# Designing a minibinder against dihydrofolate reductase

The surface of dihydrofolate reductase that this binder covers spans helices, loops and β-strands, with many nonpolar side chains and some charged ones. The 66-residue minibinder lays helices across it and pairs a C-terminal strand with the target's strands. All structures here are computed, and each effect reflects a prediction model's assessment of the interface, with nothing measured.

Target sequence: MVASLDGFIARKDGRVDWLETADDYAAGEAMDPASIASFLESIGCYVMGSRTYETALDFEAKGFGWAYGDKPVFVLTRRILPRTRATVEFCDGDLARLVNERLRPAYGSIWVAGGGSLAGACLRLGLADEIRYFIVPVLIGEGISFFESLHRDIALHLAEIKAYKNGMTALRYDVRRAPASPHVPKS

Starting binder: MSRYVKILKIMFKFLKNFEKRFKEFLEAYKKSDFKNEEDLYDFATKFFIKFFLQFMRKDSVIIKKR

This is the structural model for those sequences.
């Protein structure tokens, strides 16, 4: 995710004209393409909702290509949508069962593609293991937020923080799971 | 040297997923006058990082094998 310091991923009209910043932080690192490449290679499959899939179809129709390459894509929907690639599969079942019974055993890493709705569902259901977050050094005052209401606190563990020469900050958090059962006070 | 080639191959594989963006990269490359592998690596790195950030812009959650 790439967001403004005030927590927005886009302007209200969907523009992202603020993503390229020319800040100069002399103590920062350069972004390492080898680390990014290793991360991309580690992705075993993508999971997305129908709106993200429709956006991907529209991008392909406009000649922008297919961002997911040859990797499997699982589209969570009960809608009847065009299947334009052999790597796409439509899933109308329970998200937690799909992930725990099928995807997690088969793939080392699953990228949750598209918007805060599916990401929020993964977090609420305890399916999420890691959050990656880039902060752009800008305030845009209003816009589209990424995270939907989770209706509870979810504890995180800071695994990595990096500050870059362009003023961006990268955060990597491990997601802590809720306790296995509620604590029952003995007193 | 061989480290540059390995990373360049991965970068190009990713960039090719963005057909119009890859054409823009190639057109900018043709207008450039750099002549060595390090210059190509630096040029490709700039585009790769830009497109990676745009690609992951709305995506924050990873599910891992436990």
């Amino acid at each position: 995710m790439v967001a403004s310091l005030d927590g927005f991923i886009a302007r209200k009209d969907g523009r992202v004209d603020w993503l390229e910043t020319a800040d100069d932080y002399a103590a920062g690192e350069a972004m390492d393409p080898a680390s990014i490449a290793s991360f991309l290679e580690s992705i075993g499959c993508y999971v997305m909702g129908s709106r993200t899939y429709e956006t991907a179809l529209d991008f392909e129709a406009k000649g922008f290509g297919w961002a997911y390459g040859d990797k499997p894509v699982f589209v969570l929907t009960r809608r009847i949508l065009p299947r334009t690639r052999a790597t796409v599969e439509f899933c109308d079942g329970d998200l937690a069962r799909l992930v725990n019974e099928r995807l997690r055993p088969a793939y080392g890493s699953i990228w949750v593609a598209g918007g805060g709705s599916l990401a929020g569902a993964c977090l609420r259901l305890g399916l999420a293991d890691e959050i990656r977050y880039f902060i752009v050094p800008v305030l845009i005052g209003e816009g589209i937020s990424f995270f939907e209401s989770l209706h509870r606190d979810i504890a995180l563990h800071l695994a990595e923080i990096k500050a870059y020469k362009n003023g961006m900050t990268a955060l990597r958090y491990d997601v802590r799971r809720a306790p296995a059962s509620p604590h029952v006070p003995k007193s | 040297m061989s480290r540059y080639v390995k990373i360049l191959k991965i970068m190009f594989k990713f960039l090719k997923n963005f057909e119009k963006r890859f054409k823009e990269f190639l057109e900018a490359y043709k207008k450039s006058d750099f002549k060595n592998e390090e210059d190509l690596y630096d040029f490709a790195t700039k585009f790769f990082i830009k497109f990676f950030l745009q690609f992951m812009r709305k995506d924050s959650v990873i599910i891992k094998k436990r």

Mutations always refer to the binder, and each candidate is built on and compared with the best design so far.

## 1. Q54->Y

Q54, in the binder's third helix, makes no consistent contact with the target. With tyrosine there, predicted binding is essentially unchanged, and the mutation is not kept. The ring reaches target V16 and L19, but this added packing apparently offers little net benefit.

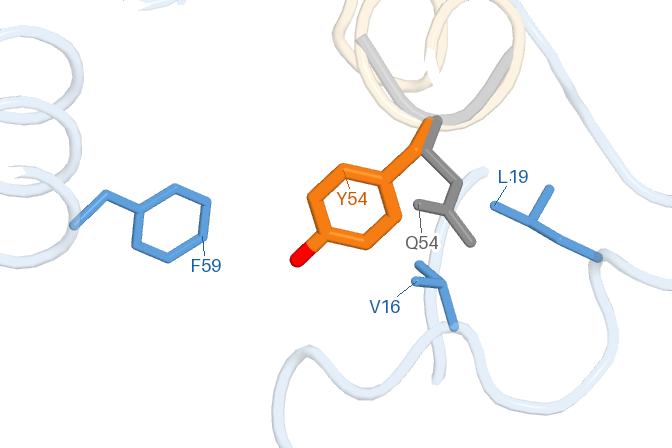
Q54->Y with target V16, L19 and F59, showing the old side chain in gray, the new one in orange and target residues in blue. Here and below, any dashes link polar atoms that lie close in one sampled model; the discussion ignores those that don't recur across predictions.

## 2. I63->T/R66->D

I63, in the binder's strand, packs against target V99, I110, V112 and L127. The terminal R66 forms a salt bridge with target D129 but also lies near the positive R104 and R177.

The pair makes little difference to predicted affinity and is set aside. T63 loses target V99 and V112, but keeps the backbone pairing with I110 and hydrogen-bonds to the L127 backbone. D66 trades one like-charge neighborhood for another, beside target D129. Gains and losses may cancel.

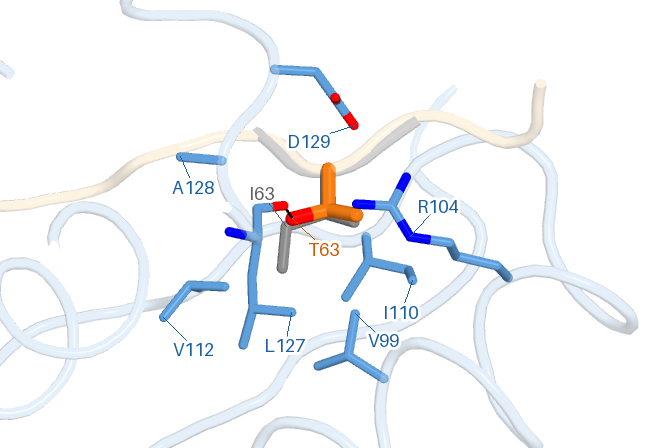
I63->T with target V99, R104, I110, V112 and L127.

## 3. F55->L/R66->Y

F55, in the third helix, sits among target Y46, A67, Y68 and W111, while R66 lies between charges of both signs. These mutations are predicted to impair binding and are dropped. L55 only grazes target A67, and Y66 rests on R104 without the salt bridge. Leaving the aromatic cluster is a plausible cause, though neither mutation is tested alone.

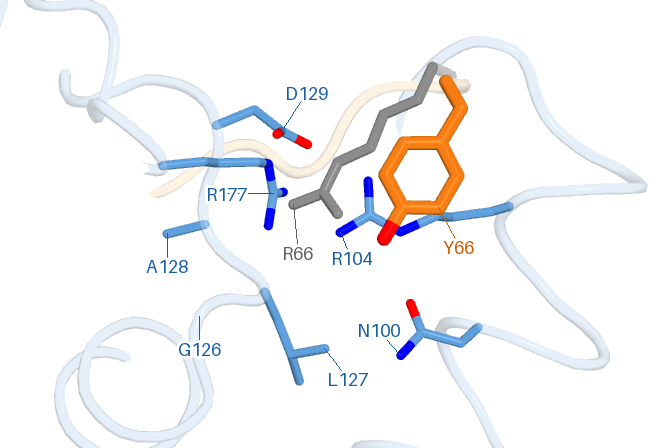
R66->Y with target R104, D129 and R177.

## 4. I63->A/R66->M

This candidate replaces I63, with its hydrophobic packing, and R66, with its salt bridge. Predicted binding stays about level, so the starting design stands. A63 retains its packing and backbone pairing with target I110 alone, and M66 has no lasting partner. Backbone pairing may matter more here than side-chain size.

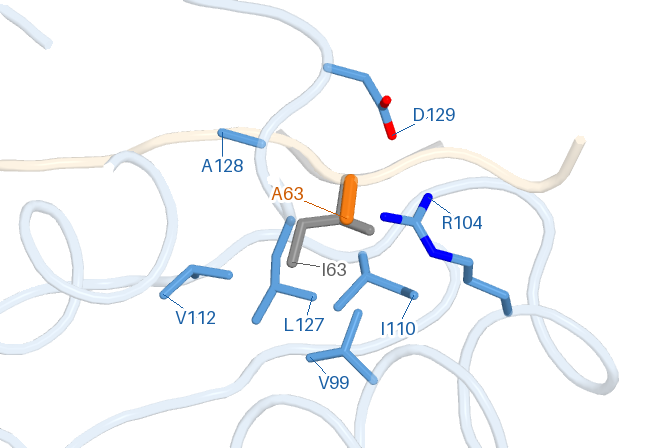
I63->A with target V99, I110, V112 and L127.

## 5. F48->I/K64->N

F48, in the third helix, covers target P33, I36, A37 and L40. K64, in the strand, forms a salt bridge with target E130 and backbone hydrogen bonds to R104 and D129.

The result is a large predicted loss, and the pair is rejected. The binder can no longer be placed with confidence, so there are no new contacts to interpret. Disturbing both helix and strand may be too much.

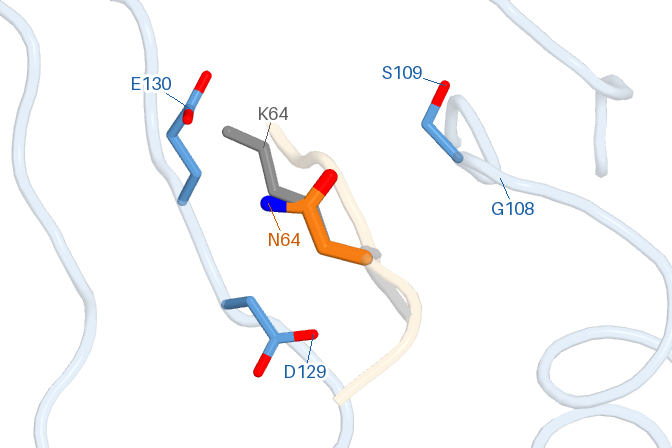
K64->N with target G108, S109, D129 and E130.

## 6. S60->Y/R66->M

S60, in the loop before the strand, touches target M1 and F146 and pairs with the R132 backbone. R66 is the salt-bridge partner of target D129.

Together the mutations are expected to reduce affinity, and they are not kept. Y60 moves onto target W111 and A113, giving up the backbone pairing, while M66 merely brushes R177. Since M66 is tolerated in candidate 4, suspicion falls on a ring too bulky for this loop.

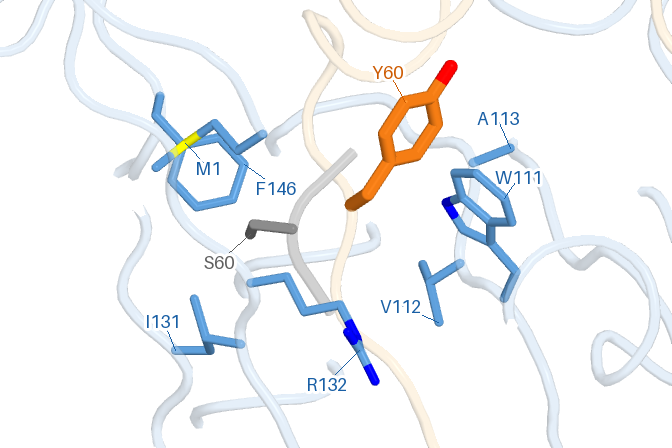
S60->Y with target M1, W111, A113, R132 and F146.

## 7. E19->G/R66->N

E19, in the loop between the first two helices, pairs with the backbone of target F64 and contacts G65. R66 sits by target R104, D129 and R177.

Predicted binding is improved, and this becomes the best design so far. G19 only skims target G63, F64 and G65, and N66 just reaches R104, so the contacts do not explain the gain. Glycine may ease the turn, or asparagine may relieve repulsion, although other replacements of R66 come with no gain.

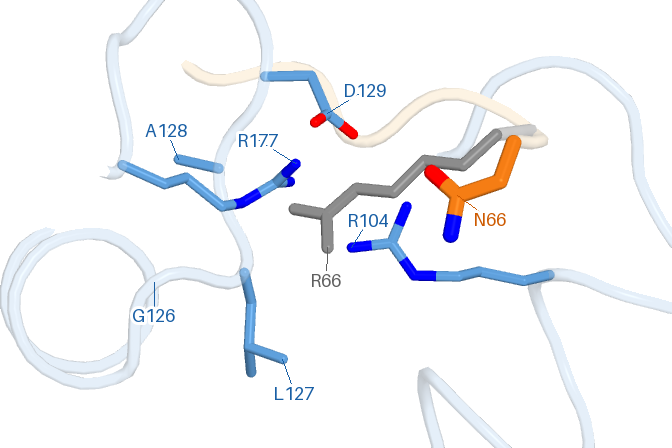
R66->N with target R104, D129 and R177.

## 8. V61->G/K64->L

V61, just before the strand, packs on target V112, A119 and A128. K64 holds the salt bridge to target E130 but is also near the positive R172.

This pair brings a predicted gain and is carried forward. The strand slips by one residue: G61 pairs with the backbone of target R132, I62 takes over the site of V61, and K65 inherits the salt bridge. L64 enters the pocket formerly held by I63, contacting target V99, I110, V112, C122, L127 and A128. Flexible glycine may permit the slip and leucine may reward it, but their contributions cannot be separated.

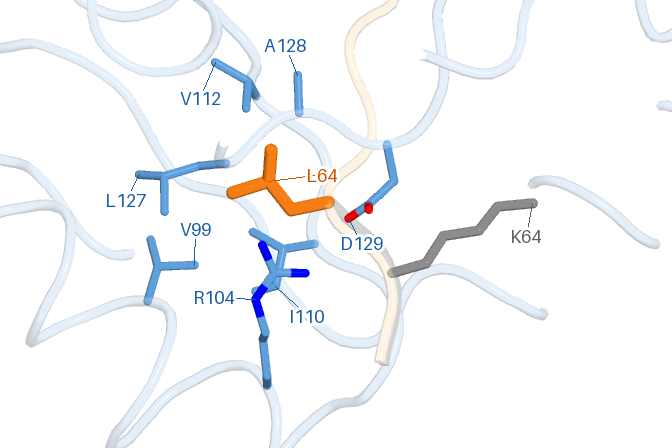
K64->L with target V99, I110, V112, L127 and A128.

## 9. T45->V/I62->M

T45, in the third helix, touches target P33. The strand's I62 now packs against target V112, A119, L123, A128 and F147.

Predicted binding is reduced, and both mutations are discarded. V45 and M62 keep the same partners, leaving the loss without a clear explanation. Methionine may suit a strand less well than β-branched isoleucine.

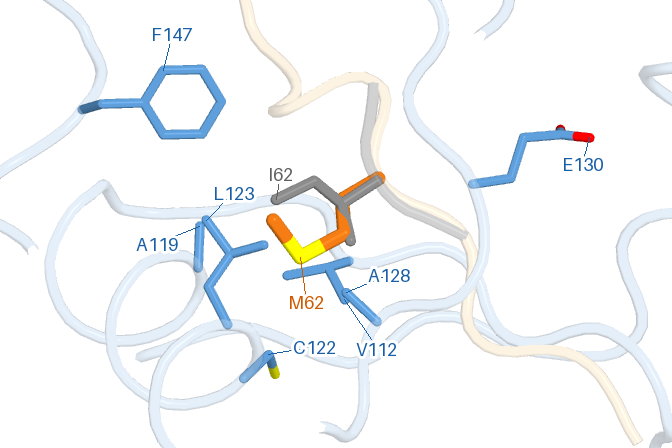
I62->M with target V112, A119, L123, A128 and F147.

## 10. F48->H/I62->V

F48 spans the target's helical patch from P33 to L40, and I62 occupies the pocket beside target V112. The combination is expected to reduce affinity sharply and is rejected. The more polar H48 loses target A37 and L40, and the shorter V62 no longer reaches A119 or L123. Poorer hydrophobic coverage at either site could be responsible.

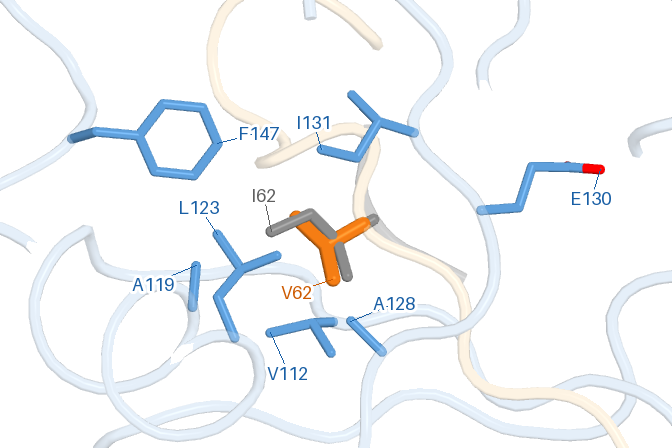
I62->V with target V112, A119, L123, A128 and F147.

## 11. F14->Y/Y41->Q

F14, in the first helix, rests on target L40, and Y41, in the third, on target P33. A large predicted loss rules this candidate out. Y14 adds hydrogen bonds to target E41, but Q41 disengages, and binder N17 and F18 lose contacts with target A67. The new polar bonds seem a poor exchange for that packing, whichever mutation is responsible.

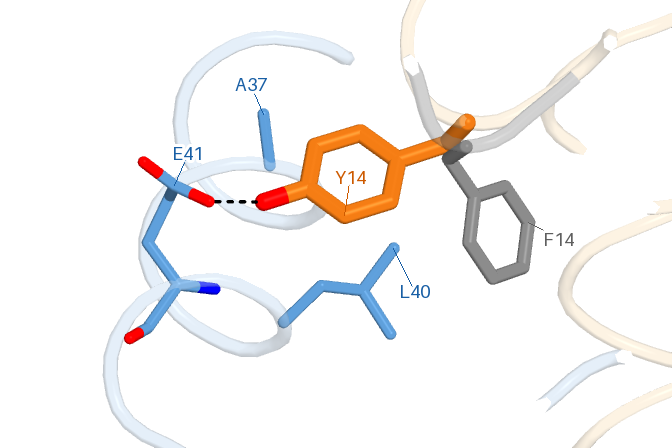
F14->Y with target A37, L40 and E41.

## 12. D59->N

D59, in the loop after the third helix, lies against target W111 and A113. Asparagine is predicted to improve binding and joins the best design so far. N59 keeps both partners, while binder S60 gains backbone hydrogen bonds with them. A neutral amide is probably easier to bury here than a carboxylate and may let the loop settle.

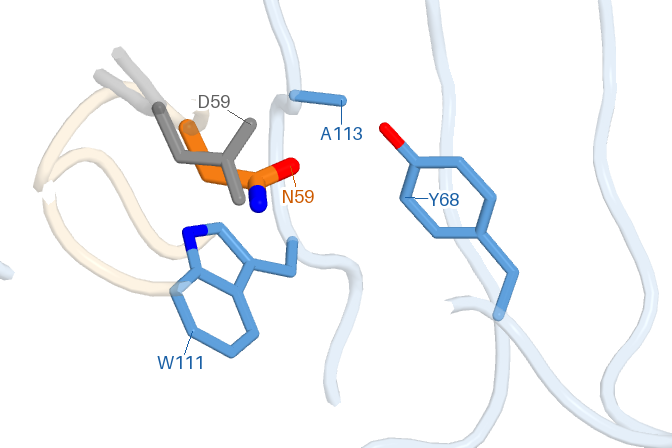
D59->N with target Y68, W111 and A113.

## 13. Y4->Q

Y4, early in the first helix, has no regular partner on the target. Glutamine leaves predicted affinity about the same and is not adopted. Q4 also makes no stable contact, as fits a position outside the interface.

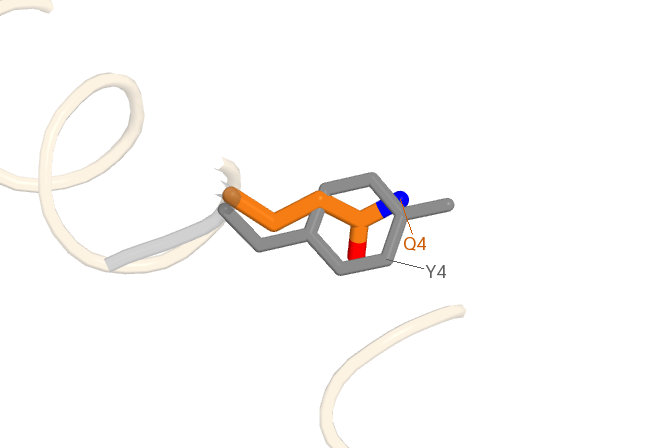
Y4->Q, with no target residue close enough to draw.

## 14. I63->S/K65->I

In the shifted strand, I63 packs on target F39 and W111, and K65 forms the salt bridge to target E130. The pair is predicted to impair binding and is dropped. Both positions keep their backbone hydrogen bonds, but S63 loses target F39 and I65 cannot form the salt bridge. Either missing side-chain interaction could account for the loss.

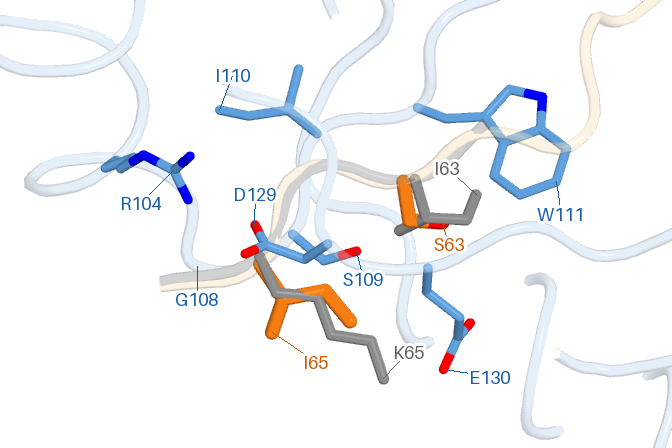
I63->S/K65->I with target R104, W111, D129 and E130.

## 15. I63->L/N66->Q

I63 contacts target F39 and W111, while N66 touches target R104 and pairs with the G108 backbone. Predicted binding hardly moves, and the best design so far stays. L63 preserves the hydrophobic contacts, suggesting that leucine can substitute here, and Q66 retains only packing on target G108.

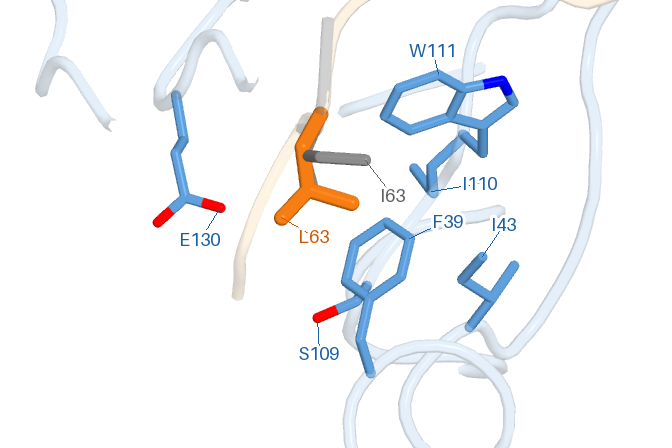
I63->L with target F39, W111 and E130.

## The resulting design

The overall best is candidate 12, carrying E19->G/D59->N/V61->G/K64->L/R66->N. Its interface is modelled with confidence, and its predicted binding is greatly improved over the start.

Final binder: MSRYVKILKIMFKFLKNFGKRFKEFLEAYKKSDFKNEEDLYDFATKFFIKFFLQFMRKNSGIILKN

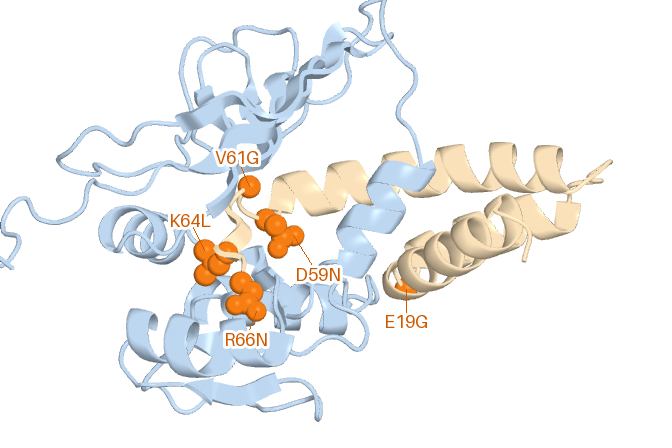
The final complex, with the target in pale blue, the binder in pale orange and the side chains that differ from the start as orange spheres.

## What this target wants

Most mutations come in pairs, so preferences at single positions are tentative. On the binder's helices, the predictions favor keeping aromatic rings: F48 across target P33 to L40, F55 by target Y46, Y68 and W111, F14 on target L40 and Y41 on target P33.

In the strand, they favor backbone pairing backed by sizeable aliphatic side chains. That means isoleucine at binder position 62, isoleucine or leucine at 63 and leucine at 64, followed by K65 facing target E130. In the binder's loops, they favor neutral N59, the best-isolated gain, along with small S60, G61 and G19. Binder positions 4 and 54 seem to offer little, and 66 accepts several side chains.

The predictions argue against a charge at binder position 59, bulk at 60, and smaller or more polar replacements for the hydrophobic anchors.